User: The target is an archaeal glycerol dehydrogenase: MVKVLTKIFATPSKYVQGLGAINELGKHVKDLGKKAFIMGGPTAISLTEEFIRKSLKENGVEIVGINKTVKECTHEAINRLSKEGKDKGADVIIGVGGGKAVDTAKAVAWKMGGLPVAMVPTQCATNADASALSVVYTEKHEFVEYLVYPKHPELVLVDTNIVGRCPVKFLVQGMGDALACKFEAEACKASSSPSFLGGLATDAGLALAYVCFENLMKYGLLAKRAMEIGAVTPAVEKIIESIKLLSGVGWEVNGLAAAHAIHNGLTILPGLHGEHGEIVAFGTIAQLVLENRLPEEIYSIVDWCIKVGLPTTLSELGLAGVKKEDLMKAAEKACDPKDTMGNMPFSITPEMVLDAILVADSIGKERKKVLT

The starting minibinder is: GEEKVFVFDGSEKRVKFKDDGDEIYLAFGNDNRIVWAMANDDPDDIEVKLLKENPKVVISEVKKEDKTYIIIVKR

In silico complex, binder last:
């Protein structure tokens, strides 16, 4: 079999973050193009349009169109928006909003011949803006395919006056997804498993994952407190950077393992409640159980999840009454050879996954009693 | 339909209100402009527009489908 021997690190060309960063958009976009086509949903566009227009005008970048009809990343939307952008002579694409908007903008830029693309996220529940990938759905929200590009976005610009004031639940969801990054990176490194980029992790990629984890532990609770009262503090800045940049690049360059595979397995259960990052957080605890980590480490992670408001029990995921046989089906799905469970540095069976899920649930219940 | 008016103090940074089965979330920046909006805990077709700004008030329009809310923040 062919061994992968090369290390690969790939990122957005530029990441910009701070209070009022959107006022600098034109300064960065002028290096990418002169005729901007902007797209997003009506809410995200309405929140940002005045700032975008002013900044682009001040920097000599013409807006050739603003389309606020993006609701889902679909082939229909990609085709329609690509045609509009071509007809209007765009040479740079700007995606504004959440994951659906940024994925659509990446696809449109690529379909238009690989145009430069700038991302202006408005929330922090996801990190899609930093990757060279779009997830395509039907209008009925059914998965179609991944589109994988040979390049990353040229610009990711995060104004923390906007992102730092999104609903607090989105920060918590983003932290849950980011929590897995270090642990899955460690597993892939230990197994010499290639990342989504097809290469081994660099020290740079691993450093992003470790700093991400340190920031979550040090500043996650403080950032949540600050955002609850409408404050954008240094802790909020650190956590937004950790979600958008550190885990956003880190997952792609380092790889995924059990935490995300368990998330994917659980998604087949009809009673499941929770957003991606919430389910990933539970999957992370199950991975730590699979890895036989020391109780001190596992309990500290569970306690942190409880304090920031991430689910740590099956009940919190809507699965209080789940039958063991159905949970075994989820464990079998998590072990699908096409998924990332095989990136763990030892052989894992569905029975081991089932037991890890049940133990994670038991620990979560125990720690909630201690902390409440 | 008629416009509904909601009045908030300039110190409020995050507000929620309910209207006819919808729950509306708004977040205000330090300048009292709406910097984030959402309906029913999910992304939705909600649009925000600044109508008036002076030293005493900031007035914004929030639209969801055929509903219109006039949001007045007293400075």
């Amino acid at each position: 079999m062919v061994k992968v021997l090369t290390k690969i690190f790939a990122t957005p060309s530029k990441y910009v973050q701070g209070l009022g960063a959107i006022n600098e958009l034109g300064k960065h976009v002028k290096d990418l193009g002169k005729k901007a086509f902007i797209m997003g949903g009506p809410t995200a566009i309405s929140l940002t349009e005045e700032f975008i227009r002013k900044s682009l005008k001040e920097n000599g970048v013409e807006i050739v169109g603003i389309n606020k009809t993006v609701k889902e990343c679909t082939h229909e939307a990609i085709n329609r928006l690509s045609k509009e952008g071509k007809d209007k002579g765009a040479d740079v694409i700007i995606g504004v909003g959440g994951g659906k908007a940024v994925d659509t903008a990446k696809a449109v830029a690529w379909k238009m011949g690989g145009l430069p693309v700038a991302m202006v996220p408005t929330q922090c529940a996801t990190n899609a803006d930093a990757s060279a990938l779009s997830v395509v759905y039907t209008e009925k929200h059914e998965f179609v395919e991944y589109l994988v590009y040979p390049k990353h976005p040229e610009l990711v610009l995060v104004d923390t006056n906007i992102v730092g004031r999104c609903p607090v639940k989105f920060l918590v969801q983003g932290m849950g997804d980011a929590l897995a990054c270090k642990f899955e990176a460690e597993a892939c490194k230990a197994s010499s498993s290639p990342s989504f980029l097809g290469g081994l992790a660099t020290d740079a990629g691993l450093a992003l994952a470790y700093v991400c984890f340190e920031n979550l532990m040090k500043y996650g609770l403080l950032a949540k407190r600050a955002m609850e009262i409408g404050a954008v503090t240094p802790a909020v800045e650190k956590i937004i950077e950790s979600i958008k940049l550190l885990s956003g690049v880190g997952w792609e360059v380092n790889g995924l393992a059990a935490a995300h595979a368990i998330h994917n397995g659980l998604t087949i259960l009809p009673g499941l409640h929770g957003e991606h990052g919430e389910i990933v957080a539970f999957g992370t605890i199950a991975q730590l159980v699979l890895e036989n980590r020391l109780p001190e480490e596992i309990y500290s992670i569970v306690d942190w999840c409880i304090k920031v408001g991430l689910p740590t029990t099956l009940s919190e995921l809507g699965l209080a009454g789940v039958k063991k046989e159905d949970l075994m089906k989820a464990a079998e799905k998590a072990c699908d050879p096409k998924d990332t469970m095989g990136n763990m540095p030892f052989s894992i069976t569905p029975e081991m996954v089932l037991d890890a899920i049940l133990v994670a649930d038991s620990i979560g219940k125990e720690r909630k009693k201690v902390l409440t | 339909g008629e416009e509904k008016v909601f009045v908030f103090d300039g110190s409020e940074k995050r507000v929620k209100f309910k209207d006819d089965g919808d729950e509306i979330y708004l977040a205000f920046g330090n300048d009292n402009r709406i910097v984030w909006a959402m309906a029913n805990d999910d992304p939705d077709d909600i649009e925000v527009k600044l109508l008036k700004e002076n030293p005493k008030v900031v007035i914004s329009e929030v639209k969801k489908e055929d509903k219109t809310y006039i949001i007045i923040v007293k400075r």

Model: All structures and effects discussed here are a model's predictions, plausible but unmeasured.

User: What does W36->Y/E47->D do? Binder W36 sits against target T122, Q123, I162, R165, C166, P167 and F170, while binder E47 touches target P42 and forms a salt bridge with K68.

Model: The pair is predicted to impair binding severely, leaving no reliable placement for the binder. Both side chains shrink and may fall short of their partners, but this variant cannot separate their effects.

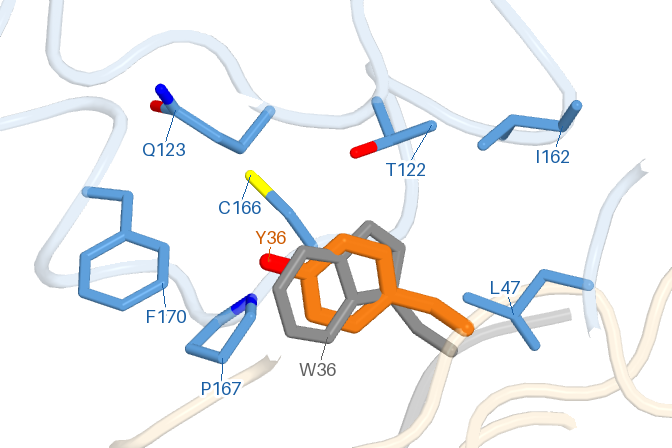
W36->Y near target I162, P167 and F170, with the old side chain gray, the new one orange and target residues blue. Each close-up shows one of several predicted models, with close polar atoms joined by dashes; only those that persist from model to model count as bonds in the text.

User: What about A37->R? This strand alanine only grazes target T43 and L47.

Model: Predicted binding is far weaker, and the binder's position becomes uncertain. There is probably too little room for a long, charged side chain. The starting design remains the running best.

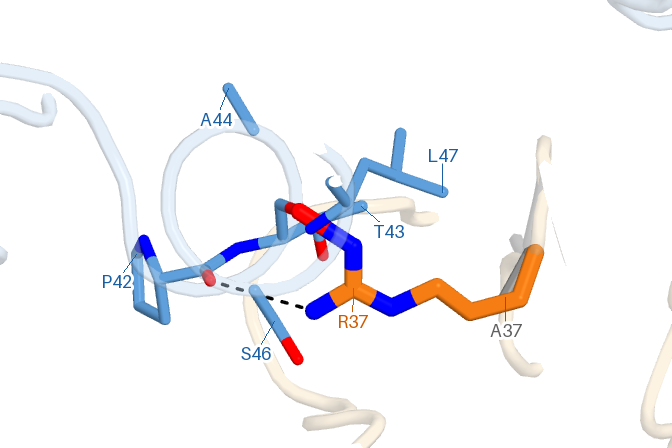
A37->R beside target T43, S46 and L47.

User: And P55->D, in a loop with no lasting target contact?

Model: It is predicted to improve binding and becomes the running best. The aspartate makes no lasting contact either, so the interface does not explain the gain.

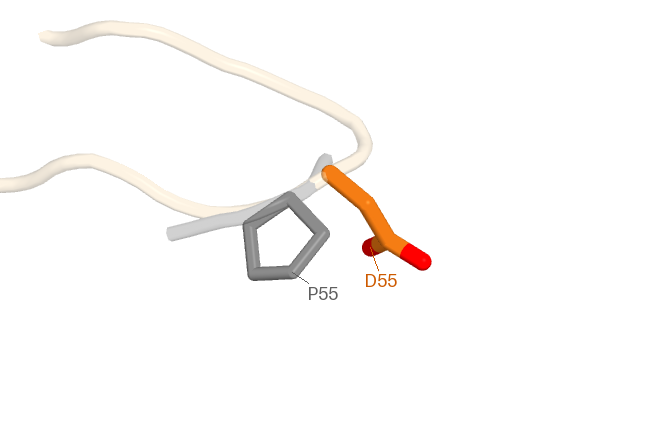
P55->D, with no target residue near enough to show.

User: How does M38->R/D41->V fare? The strand methionine rests on target P167 and F170, and the loop aspartate pairs with target K169.

Model: Predicted binding is much weaker, so both are dropped. No dependable complex emerges. Putting charge on a hydrophobic patch and removing a salt bridge could each be responsible.

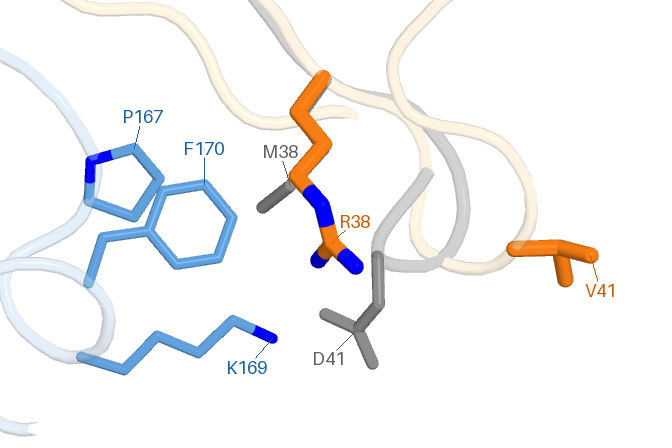
M38->R/D41->V with target P167, K169 and F170.

User: What happens with E12->D/A27->S? The loop glutamate has no regular partner, and the strand alanine lies against target R165.

Model: Predicted binding is stronger, and both mutations join the running best. Binder S27 hydrogen-bonds to the backbone of target R165, while binder D12 stays unengaged. The new bond is a plausible cause, though neither mutation is tested alone.

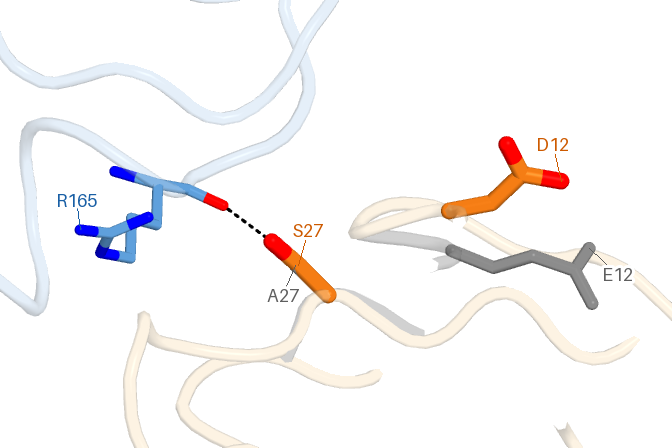
E12->D/A27->S with target R165.

User: What about W36->Y alone? In the running best, this strand tryptophan touches target L47, T122, Q123, I162, C166, P167 and F170.

Model: It is predicted to impair binding greatly, so tryptophan stays. Tyrosine retains only target Q123, C166 and P167, suggesting that one ring cannot fill this largely hydrophobic site as two do.

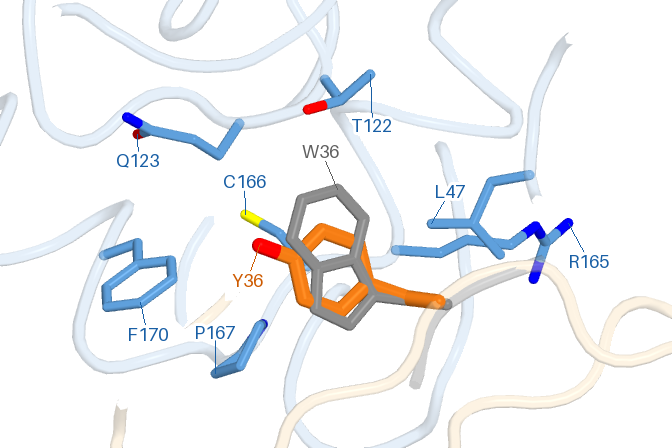
W36->Y among target L47, Q123, C166, P167 and F170.

User: And R14->K? This strand arginine hydrogen-bonds to the backbone of target C166 and M227 and leans on E228.

Model: Predicted binding is weaker, and lysine is not kept. It bonds to the backbone of target M227 and E228 and touches G230. Elsewhere, binder R33 gains a salt bridge to target E50, while binder W36 loses target L47. The shorter side chain may shift how the binder sits.

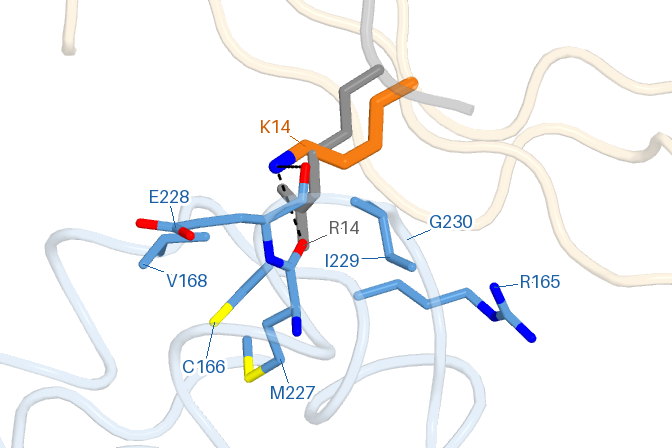
R14->K near target C166, M227, E228 and G230.

User: What does N30->D do? The loop asparagine just brushes target R165 and G230.

Model: Predicted binding is about the same, so the running best stands. The aspartate forms a salt bridge with target R165, but the cost of stripping water from the charges may cancel the benefit.

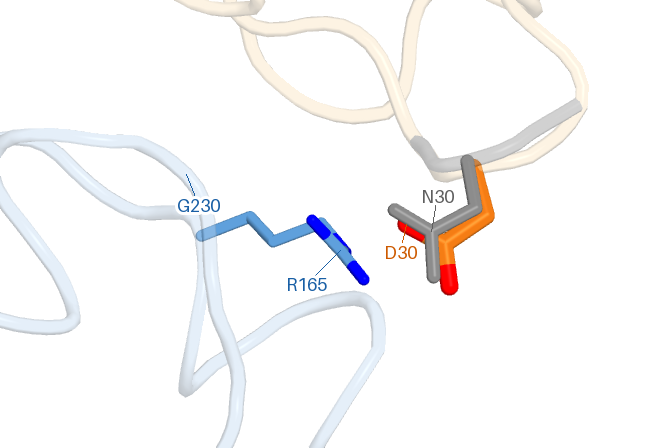
N30->D beside target R165 and G230.

User: How about R14->V, replacing the arginine that reaches target C166, M227 and E228?

Model: This leaves predicted binding essentially unchanged and is not adopted. Valine rests against target I229. Hydrogen bonds appear from binder Y25 and F28 to target R165, and from binder W36 to target I162, perhaps offsetting those the arginine made.

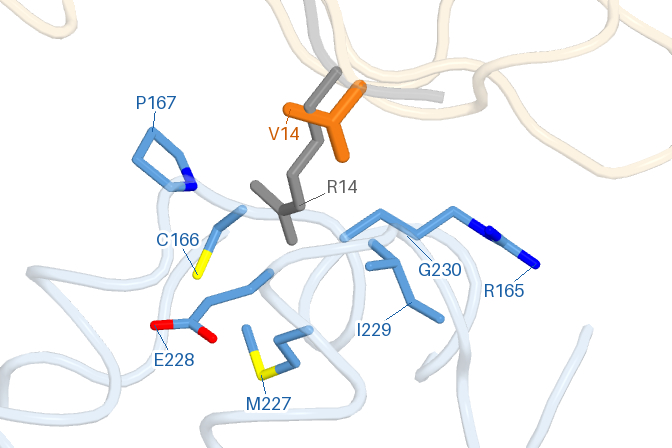
R14->V near target C166, M227 and I229.

User: What of R14->N/S27->E/M38->F? Binder R14 bonds to target C166 and M227, binder S27 bonds to target R165, and binder M38 covers target P167, K169 and F170.

Model: Together they are predicted to impair binding sharply and are discarded. The model finds no convincing arrangement. Larger residues at binder positions 27 and 38 might crowd the interface, but no single mutation can be blamed.

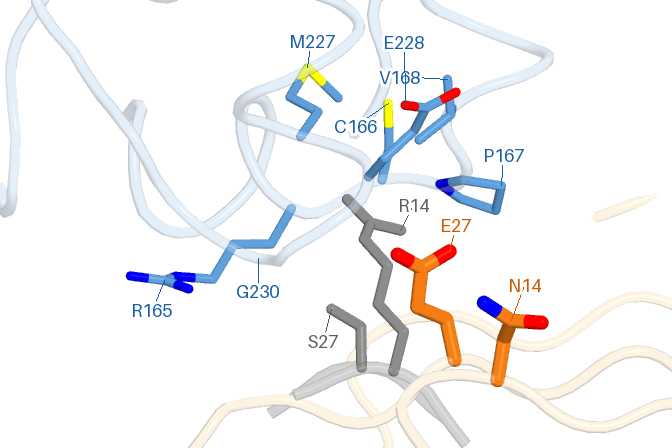
R14->N/S27->E near target R165, C166 and M227.

User: And V48->S? This strand valine lies against target L47, and its backbone hydrogen-bonds to target S46.

Model: Predicted binding is far weaker, so valine stays. The binder can no longer be placed with confidence. Serine could make the same backbone bond, so the likelier losses are hydrophobic contact and valine's preference for strands.

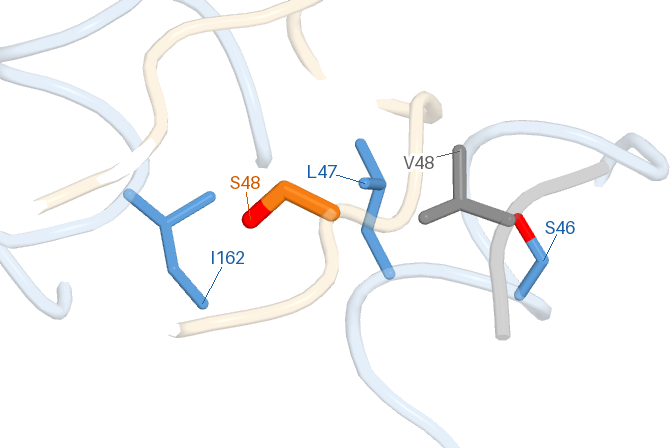
V48->S laid onto the earlier design's pose, with target S46, L47 and I162.

User: What does R14->V/Y25->F/A39->F do? All sit on strands: the arginine contacts target C166, M227 and E228, the tyrosine touches target P167, and the alanine has no consistent partner.

Model: This variant is predicted to improve binding and becomes the running best. Binder V14 meets target I229, binder F25 covers target C166 and P167, and binder F39 has no stable contact. Binder W36 and D44 gain hydrogen bonds to target I162 and T43, respectively, although binder P43 loses its bond to target T43 and binder K13 nears the like-charged target R165. Since R14->V alone is neutral, the gain probably needs at least one phenylalanine, perhaps through broader hydrophobic contact.

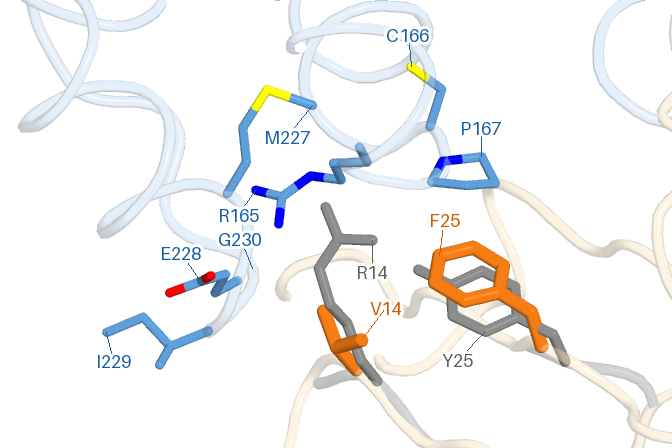
R14->V/Y25->F with target C166, P167 and I229.

User: How does F25->R/E47->R fare? The phenylalanine covers target C166 and P167, and the glutamate touches target P42 and pairs with K68.

Model: Predicted binding is much weaker, and neither is kept. Binder R25 bonds instead to the backbone of target E228, while binder R47 retains only target P42. Despite new contacts from binder N30 and R33, binder M38 leaves target K169 and F170. Both lost hydrophobic contact and charge reversal near target K68 may contribute.

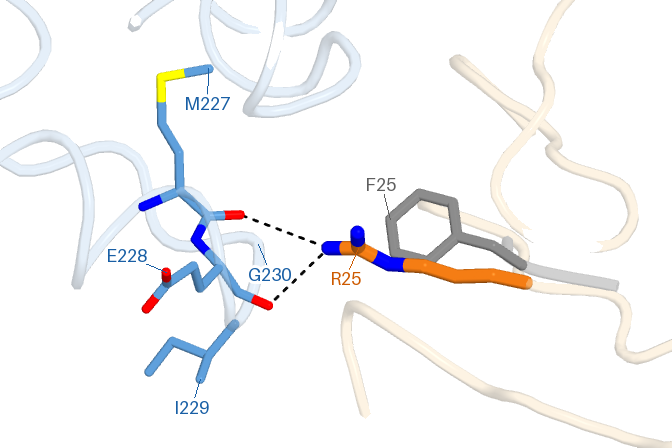
F25->R, with the old binder laid onto the new pose, near target M227, E228 and I229.

User: And F28->E? This strand phenylalanine makes only glancing contact with target R165.

Model: It is predicted to impair binding heavily and is rejected. The glutamate's backbone bonds to target R165, and binder N30 gains bonds to target N161 and R165, while binder I46 stops resting on target T43. These contacts hardly explain the loss; the phenylalanine may support the binder's own fold.

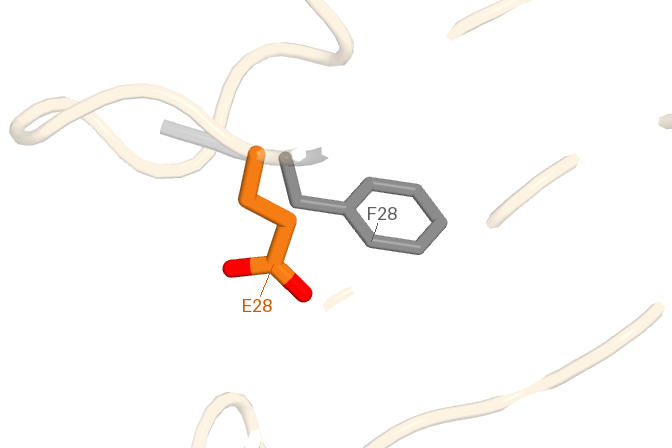
F28->E, with no target residue within drawing range.

User: What about F28->W/D41->S? The phenylalanine skims target R165, and the aspartate forms the salt bridge with target K169.

Model: Predicted binding is weaker, so the running best holds. The tryptophan's backbone bonds to target R165, and the serine hydrogen-bonds to target K169. Binder S27 stops leaning on target R165, and binder D44 loses a bond to target T43. Giving up the charge pair may matter, but so may the bulkier ring.

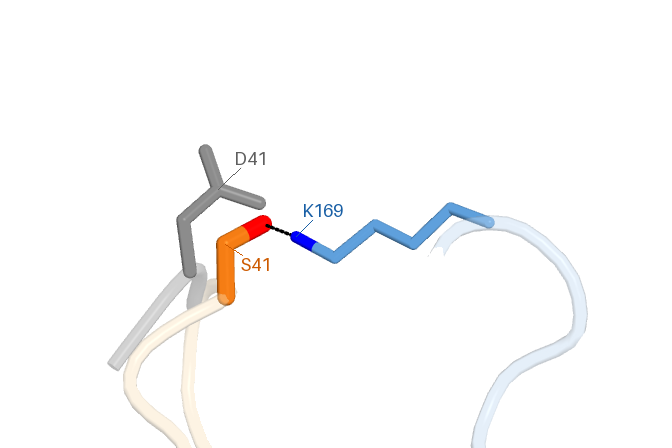
D41->S beside target K169.

User: Which design comes out best overall?

Model: The one carrying E12->D/R14->V/Y25->F/A27->S/A39->F/P55->D, with a confidently modelled interface and far stronger predicted binding than the start: GEEKVFVFDGSDKVVKFKDDGDEIFLSFGNDNRIVWAMFNDDPDDIEVKLLKENDKVVISEVKKEDKTYIIIVKR

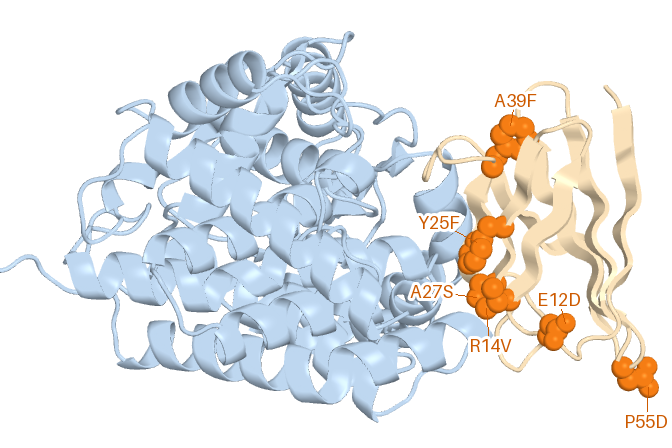
The final complex, with the target pale blue, the binder pale orange and the mutated side chains as orange spheres.

User: What does this target want from a binder?

Model: The predictions favor a hydrophobic center, with binder W36 against target I162, C166, P167 and F170, and binder V48 against target L47. Single mutations support both, along with keeping binder F28. Evidence from combined mutations is less direct, but favors phenylalanine at binder position 25 and methionine at 38 around target P167, a small hydrogen-bonding residue at 27, and acids at 41 and 47 facing target K169 and K68. Binder position 14 accepts arginine or valine better than lysine.

The predictions argue against shrinking binder W36, making position 48 polar, placing glutamate at 28 or arginine at 37, and probably against charging the hydrophobic positions 25 and 38.